# Mutating a nanobody against a PadR family regulator

A tryptophan on a β-strand offers its broad indole ring at this site on the target, a PadR family transcriptional regulator from Myxococcota. The binder is a 118-residue nanobody. All structures and binding verdicts here come from computation, not experiment.

Target sequence: MQDDLHKEASAWRSQLRKGTLELAVLLLLRRGRRYGLEIVDVLNEAGLGISEGSIYPLLSRLKAEKKVTTEWVQAEAGHAHKYYELTDHGRQTCSLLLEAWRDYVAAFDRLAGKKG

Starting nanobody: EVQLQASGGGLVQPGGSLRLSCAASGISVRRIDTSWYRQAPGKQREVVATISPSGAAEYQDSVEGRFTISRDMAKNTVYLQMNSLKPEDTAVYFCNAYYSAGGGRSYWGQGTQVTVSS

Computed backbone of the complex, before any changes:
């Protein structure tokens, strides 16, 4: 019984992460350009439990949608990273998605009986 | 001693394919970032593809969709499968191993020539 409830909560959290991953990435990139593994690390430190298998397909889609641009930066030692940076379109998308997210949370708070 | 041995280059017609190999010794491809670079005559060496310890791959825009980087853990080897080759892919290709845990150490293999000509 208790194990089943924890499994349900974990599954629901997984769905939330999938549905909000784009906003999370856009919010992070709004603070500065980052490379893919760096994005994974920061989002995992925030407790989102994100895999590289989830991040790179999303980054590819964001680039195709012109929400980010990319640049390879090659260090002196030869190590190179592909950095992702928001475009103006990406910044506008981030703002709109964040507003929609806040409205959604407020609606759920009203249903749960929280005071405005 | 870390050593990287690149091989598999050759002469190929446009539209053809080649598979490059980078055999590593003294370090595990499982634990390092491995990259392929290329250098055309008179140009600076440029990154073509990278693969992280977790297996995540990233590509230079000009080769994405045509090239695939991969690893064989049992052979401790990294590959670059190059399809739909174009004359502008002509270059000496080098593999690089980057060991971040060792203070950012980088190791280079000898180059292998790829020539794409009509």
């Amino acid at each position: 019984m208790q194990d089943d409830l924890h499994k349900e909560a974990s599954a629901w959290r997984s769905q939330l992460r999938k549905g909000t991953l784009e906003l999370a990435v856009l919010l992070l990139l709004r603070r500065g350009r980052r490379y893919g593994l760096e994005i994974v690390d920061v989002l995992n430190e925030a407790g989102l439990g994100i895999s590289e298998g989830s991040i790179y397909p999303l980054l590819s889609r964001l680039k195709a949608e012109k929400k980010v641009t990319t640049e390879w930066v090659q260090a002196e030692a030869g190590h190179a990273h592909k950095y992702y940076e928001l475009t103006d379109h990406g910044r506008q998308t981030c703002s709109l998605l964040l507003e929609a997210w806040r409205d959604y949370v407020a609606a759920f708070d009203r249903l749960a009986g929280k005071k405005g | 001693e870390v050593q990287l041995q690149a091989s598999g280059g050759g002469l190929v017609q446009p539209g053809g394919s080649l598979r490059l190999s980078c055999a590593a010794s003294g370090i595990s491809v499982r634990r390092i970032d491995t990259s392929w670079y290329r250098q055309a005559p008179g140009k600076q060496r440029e990154v073509v593809a990278t693969i992280s310890p977790s297996g995540a791959a990233e590509y230079q825009d000009s080769v994405e969709g045509r090239f695939t980087i991969s690893r064989d853990m049992a052979k401790n080897t990294v590959y670059l499968q190059m399809n739909s080759l174009k004359p502008e892919d002509t270059a000496v290709y080098f593999c690089n191993a980057y060991y971040s845990a060792g203070g950012g150490r980088s190791y280079w293999g000898q180059g292998t020539q790829v020539t794409v000509s009509s």

Residues are numbered sequentially along each chain, not by an antibody scheme. Each design is made from, and compared with, the baseline: the best design so far. Only improvements are carried forward.

## Glutamate in place of Ser106

Binder Ser106, in CDR3, rests against target Ala77 and hydrogen-bonds to its backbone. What does glutamate here do to binding?

It greatly weakens predicted binding. No reliable complex emerges; possibly a longer, charged side chain cannot fit so close to the target backbone.

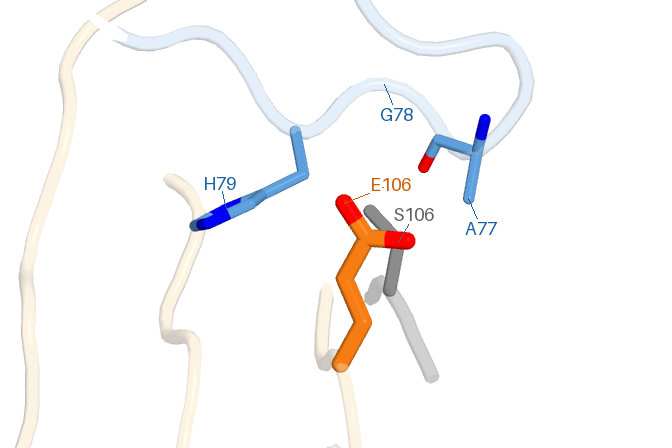
Glutamate (orange) in place of binder Ser106 (gray), with target Ala77, Gly78 and His79 in blue. In every panel, a dashed line is a polar contact in that particular model; the text counts only contacts that most of the models share.

## Asparagine in place of Tyr98

Binder Tyr98, in CDR3, lies against target His79. Is asparagine here affinity-enhancing, affinity-reducing or affinity-neutral?

Strongly affinity-reducing, by prediction. The nanobody's placement becomes uncertain, perhaps because a small amide cannot supply the broad surface that tyrosine offers the histidine ring.

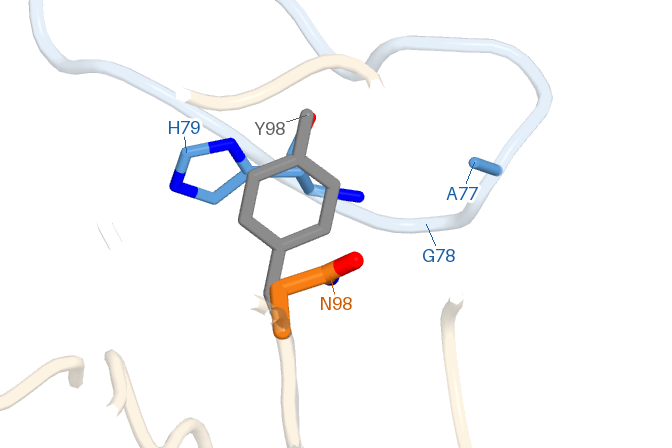
Asparagine in place of Tyr98, laid onto the baseline pose, with target Ala77, Gly78 and His79.

## Tryptophan in place of Ala56

Binder Ala56, in CDR2, touches Tyr56 on a target helix. Would one anticipate weaker binding with tryptophan?

No, comparable binding is expected, and alanine stays. The indole meets target Tyr56 and Pro57, while binder Asp33 loses its hydrogen bond to target His79. Gain and loss may cancel.

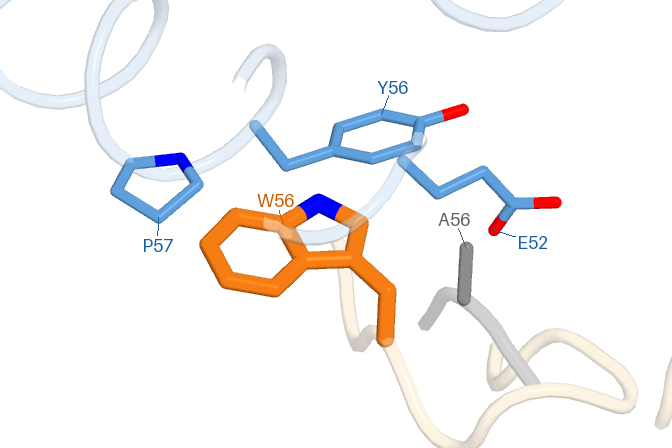
Tryptophan in place of Ala56, with target Glu52, Tyr56 and Pro57.

## Glutamine in place of Asp33

Binder Asp33, in CDR1, contacts target His79 and hydrogen-bonds to it. How does glutamine affect binding?

Predicted binding holds steady, so the baseline stands. Glutamine bonds instead to the backbone of target Ala80, apparently an even trade.

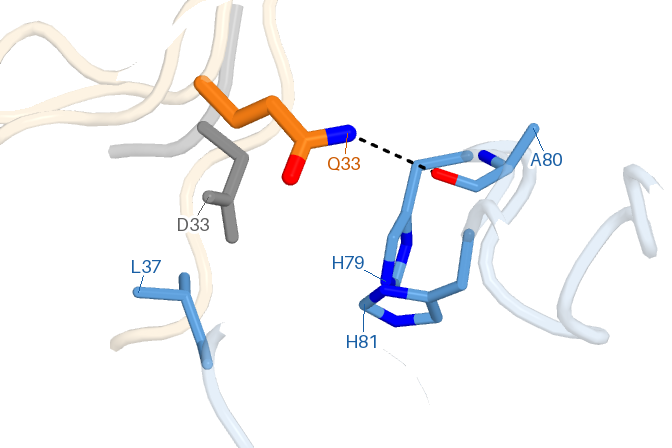
Glutamine in place of Asp33, with target Leu37, His79, Ala80 and His81.

## Isoleucine in place of Tyr98

Isoleucine puts a branched hydrocarbon where binder Tyr98 meets target His79. Does it enhance affinity, reduce it or leave it alone?

It sharply reduces predicted affinity, leaving no dependable pose. Since asparagine does the same, the ring's size and flatness probably matter more than hydrophobicity alone.

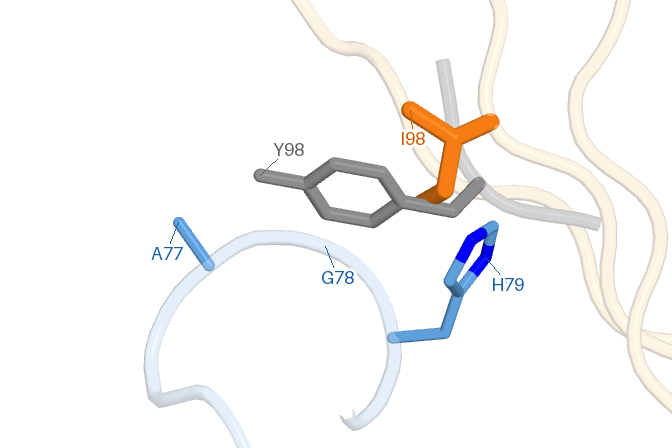
Isoleucine in place of Tyr98, with target Ala77, Gly78 and His79.

## Arginine in place of Ser100

Binder Ser100, in CDR3, has no consistent contact with the target. Should the arginine design bind less well than the baseline?

No, better binding is predicted, and this becomes the baseline. Arginine only grazes target Leu37, and binder Asp33 loses its hydrogen bond to target His79, so these changes do not explain the gain.

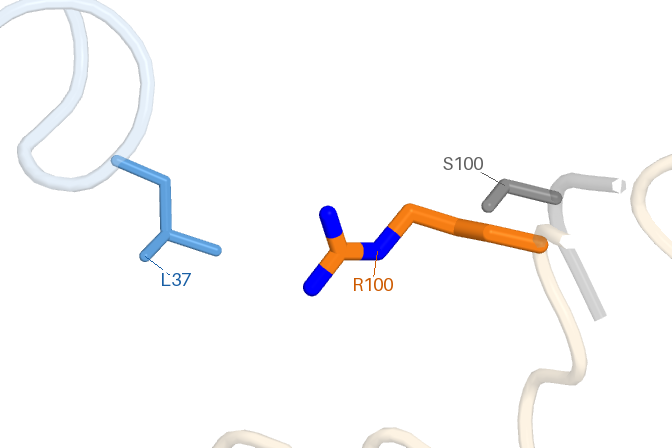
Arginine in place of Ser100, with target Leu37.

## Isoleucine in place of Thr50

Binder Thr50, in CDR2, sits against the target's strand tryptophan, Trp72. What does isoleucine do to binding?

It weakens predicted binding. Isoleucine still touches Trp72, so the cause is unclear; threonine's smaller size or its hydroxyl may suit this spot better.

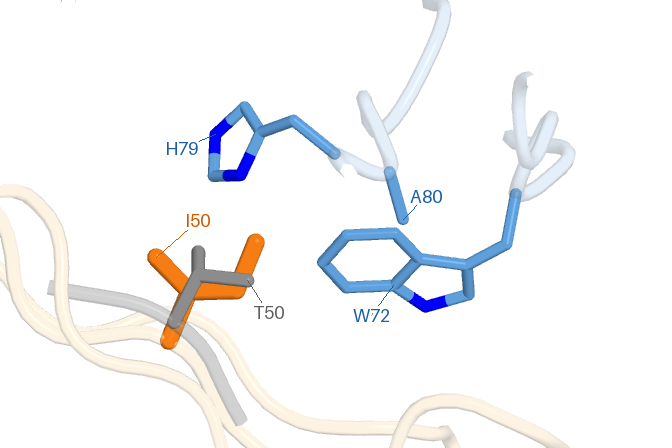
Isoleucine in place of Thr50, with target Trp72, His79 and Ala80.

## Isoleucine in place of Tyr59

Binder Tyr59, in CDR2, hydrogen-bonds through its backbone to target Trp72 and Lys82. Is isoleucine enhancing, reducing or neutral for affinity?

Affinity-reducing, as modelled. The Lys82 bond survives, but the Trp72 bond goes, as does the one from binder Val47's backbone to target Gln74. A β-branched side chain may shift the main chain that makes these contacts.

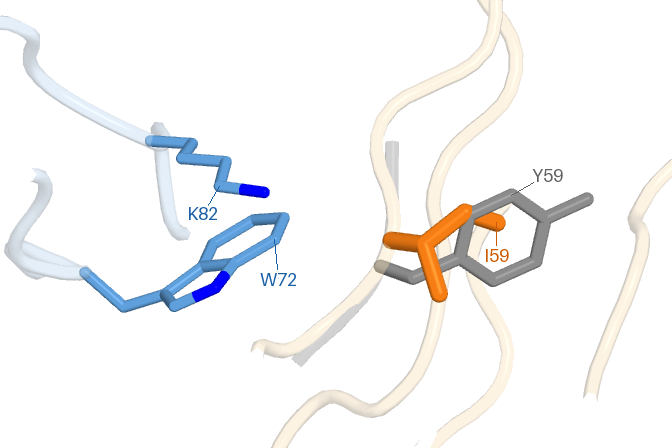
Isoleucine in place of Tyr59, with target Trp72 and Lys82.

## Histidine in place of Ala57

Binder Ala57, in CDR2, has no regular partner on the target. Would one anticipate poorer binding with histidine?

Yes, weaker binding is expected. Histidine merely brushes target Tyr56, while binder Thr50 leaves target Trp72 and binder Val47 loses its bond to target Gln74. The added bulk may displace its neighbours.

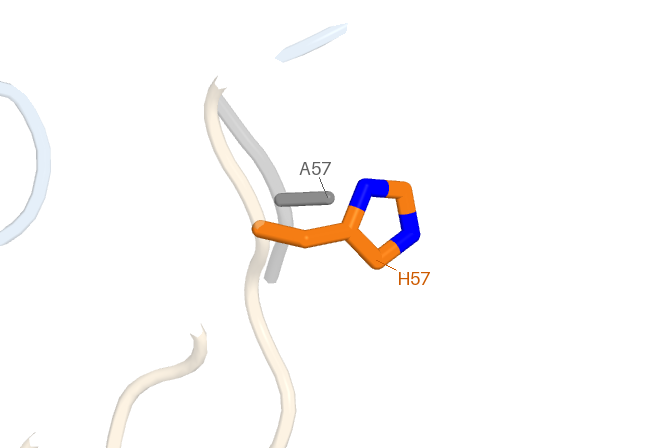
Histidine in place of Ala57, with no target residue near enough to draw.

## Glutamate in place of Asp33, lysine in place of Asn96

Binder Asp33 rests on target His79, and binder Asn96, in CDR3, lightly touches target Gly78. What do glutamate and lysine together do to binding?

They weaken it, by prediction. Lys96 hydrogen-bonds to His79 and the Gly78 backbone, while Glu33 skims target Leu37 and His79. However, binder Tyr37 and Val47 lose contacts with target Gln74, and binder Thr50 with target Trp72. These losses may outweigh the new bonds, though this design alone cannot separate the mutations.

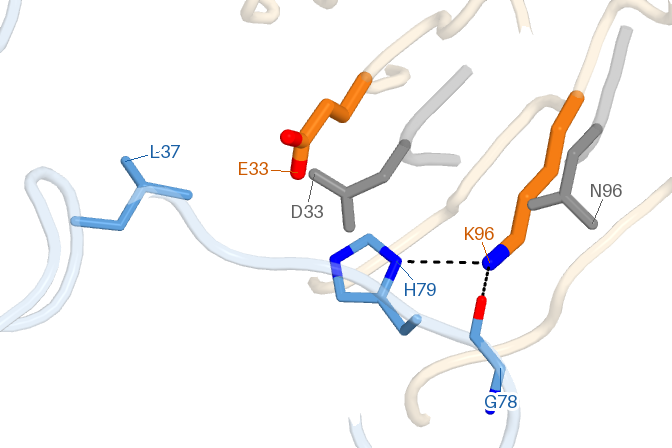
Lysine in place of Asn96 and glutamate in place of Asp33, with target Leu37, Gly78 and His79.

## Asparagine in place of Tyr98, with Arg100 present

Binder Tyr98 still lies against target His79. On this baseline, does asparagine raise, lower or preserve affinity?

It lowers predicted affinity. Asparagine touches and hydrogen-bonds to His79, and binder Arg100 gains packing with target Leu37 and a salt bridge to target Glu52. Yet binder Tyr37, Val47 and Thr50 lose the same contacts as in the previous design, suggesting that the ring helps seat the wider interface.

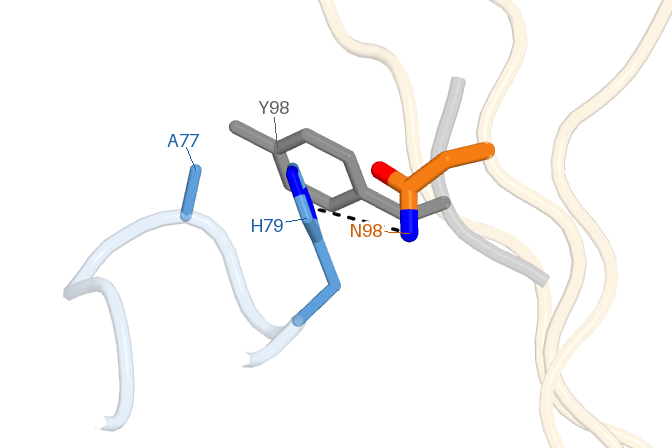
Asparagine in place of Tyr98, with target Ala77 and His79.

## Glycine in place of Glu58, arginine in place of Ser106

Binder Glu58, in CDR2, nestles among target Tyr56, Trp72 and Lys82 and hydrogen-bonds to target Tyr84. Binder Ser106 bonds to the backbone of target Ala77. Should this glycine and arginine design bind less well?

Yes, far weaker binding is predicted, with no trustworthy pose. Glycine removes a well-connected side chain and arginine may crowd Ala77; either or both could be responsible.

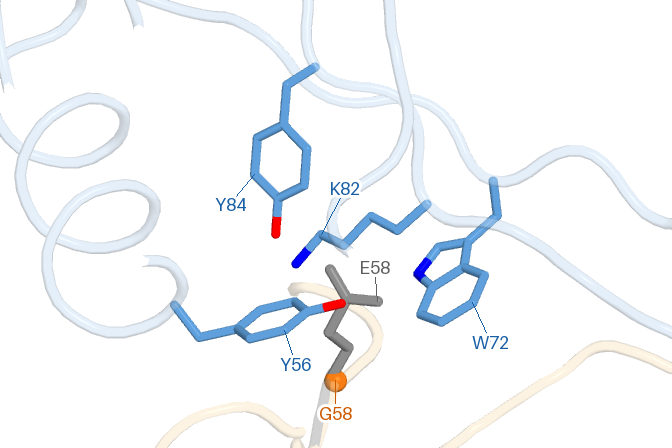
Glycine in place of Glu58, laid onto the baseline pose, with target Tyr56, Trp72, Lys82 and Tyr84.

## Tyrosine in place of Glu58

Binder Glu58 is surrounded by target Lys82 and the rings of target Tyr56, Trp72 and Tyr84. What does tyrosine here do to binding?

It weakens predicted binding severely, and the complex cannot be modelled with confidence. A rigid, neutral ring probably cannot match glutamate's fit or its attraction to the lysine.

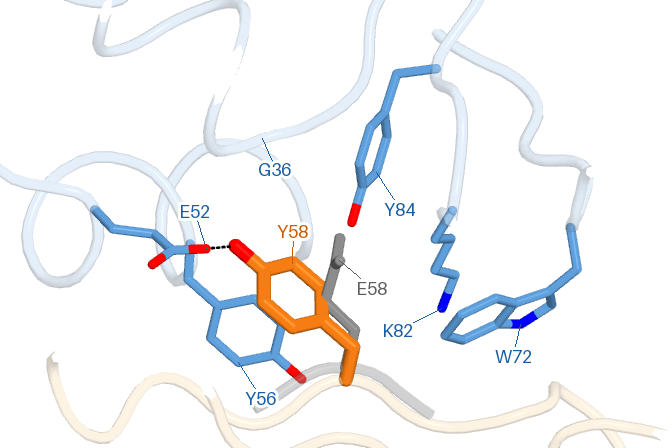
Tyrosine in place of Glu58, with target Gly36, Glu52, Tyr56, Trp72, Lys82 and Tyr84.

## Glutamate in place of Asp33

Binder Asp33 touches target His79, and glutamate carries the same charge one carbon farther out. Is this mutation alone affinity-enhancing, affinity-reducing or affinity-neutral?

Affinity-enhancing, as computed, so it joins Arg100 in the baseline. Glu33 reaches target Leu37 and hydrogen-bonds to target His81. Binder Tyr98 also meets His81, while binder Arg100 settles against Leu37 and bonds to target Tyr35.

These gains seem to outweigh binder Tyr37's lost contacts with target Gln74 and Gly78, and binder Val47's with Gln74. The earlier paired setback therefore points to Lys96, at least alongside Glu33.

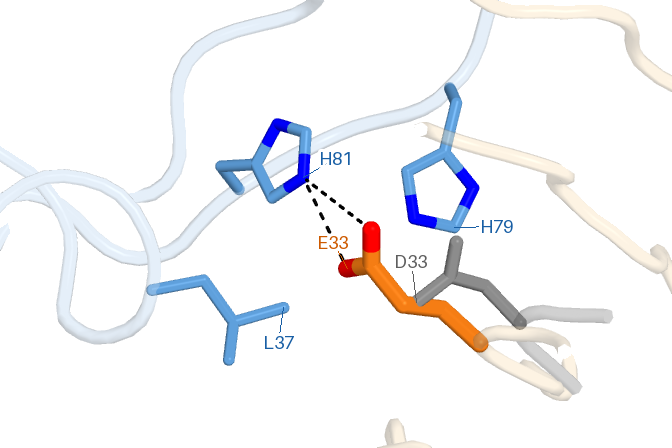
Glutamate in place of Asp33, with target Leu37, His79 and His81.

## Arginine in place of Glu58

Arginine reverses the charge of binder Glu58, which contacts target Tyr56, Trp72, Lys82 and Tyr84. Would one anticipate weaker binding?

Yes, much weaker binding is expected. Arginine keeps the packing but hydrogen-bonds to Tyr56 instead of Tyr84. Binder Glu33 trades target Leu37 and His81 for His79, and binder Thr50 leaves Trp72. As with tyrosine, losing the carboxylate beside Lys82 and Tyr84 is the likely cost, perhaps compounded here by repulsion.

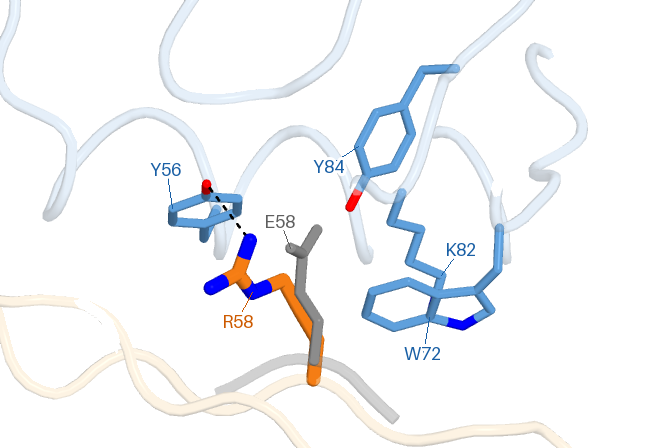
Arginine in place of Glu58, with target Tyr56, Trp72, Lys82 and Tyr84.

## Glycine in place of Ser54, phenylalanine in place of Ala56

In CDR2, binder Ser54 touches and hydrogen-bonds to target Glu52, and binder Ala56 contacts target Tyr56. What do glycine and phenylalanine together do to binding?

They strengthen predicted binding, and both are kept. Gly54 bonds to Glu52 through its backbone, and Phe56 covers target Glu52, Gly53 and Tyr56. Binder Ser52 gains contact with target Tyr56, and binder Pro53 with target Leu37.

The ring may fill the space over the helix's glycine while Gly54 lets the loop adjust. Neither mutation can take sole credit, and tryptophan's neutral result on the starting design suggests that a ring alone is no guarantee.

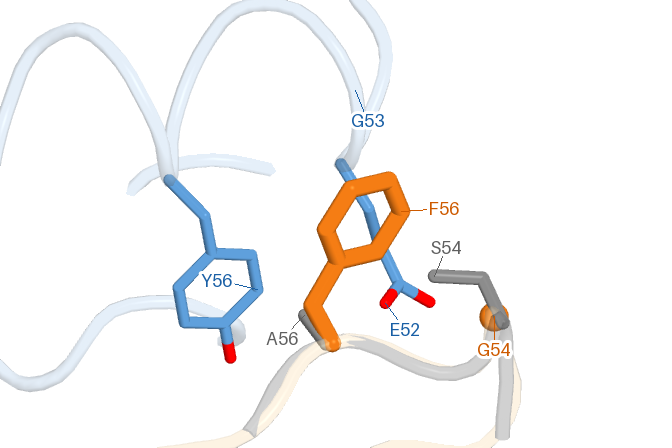
Phenylalanine in place of Ala56 and glycine in place of Ser54, with target Glu52, Gly53 and Tyr56.

## Glu33, Gly54, Phe56 and Arg100 together

The best design carries these four mutations. Its interface is modelled with confidence, and it is predicted to bind far better than the starting nanobody.

Final sequence: EVQLQASGGGLVQPGGSLRLSCAASGISVRRIETSWYRQAPGKQREVVATISPGGFAEYQDSVEGRFTISRDMAKNTVYLQMNSLKPEDTAVYFCNAYYRAGGGRSYWGQGTQVTVSS

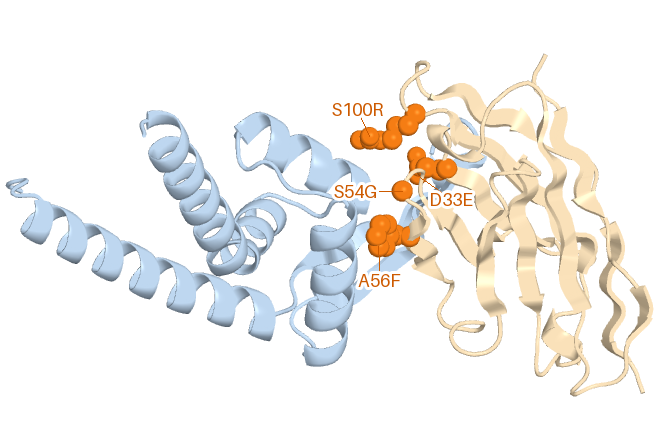
The whole final complex, with the target pale blue, the binder pale orange and the side chains that differ from the start as orange spheres.

What does this target want from a binder? In CDR2, the predictions favor glutamate at position 58, set among target Tyr56, Trp72 and Lys82 and bonded to Tyr84. Nearby, they favor compact Thr50 against target Trp72, Tyr59 with its backbone bonds, and the pairing of flexible Gly54 with aromatic Phe56 along the target helix.

Around target His79 and His81, they favor an aromatic ring at binder position 98 and the longer acid, glutamate, at 33. Long, cationic Arg100 ends up against target Tyr35 and Leu37, with a salt bridge to target Asp41. Small, polar serine remains the preferred residue of those tried at binder position 106.

The predictions argue against removing or reversing the binder's charge at 58, replacing the ring at 98, or placing long charged residues at 106. They also disfavor isoleucine at 50 or 59, histidine at 57, and lysine at 96 alongside Glu33. Several of these mutations make new contacts while loosening others, so each is best judged across the whole interface.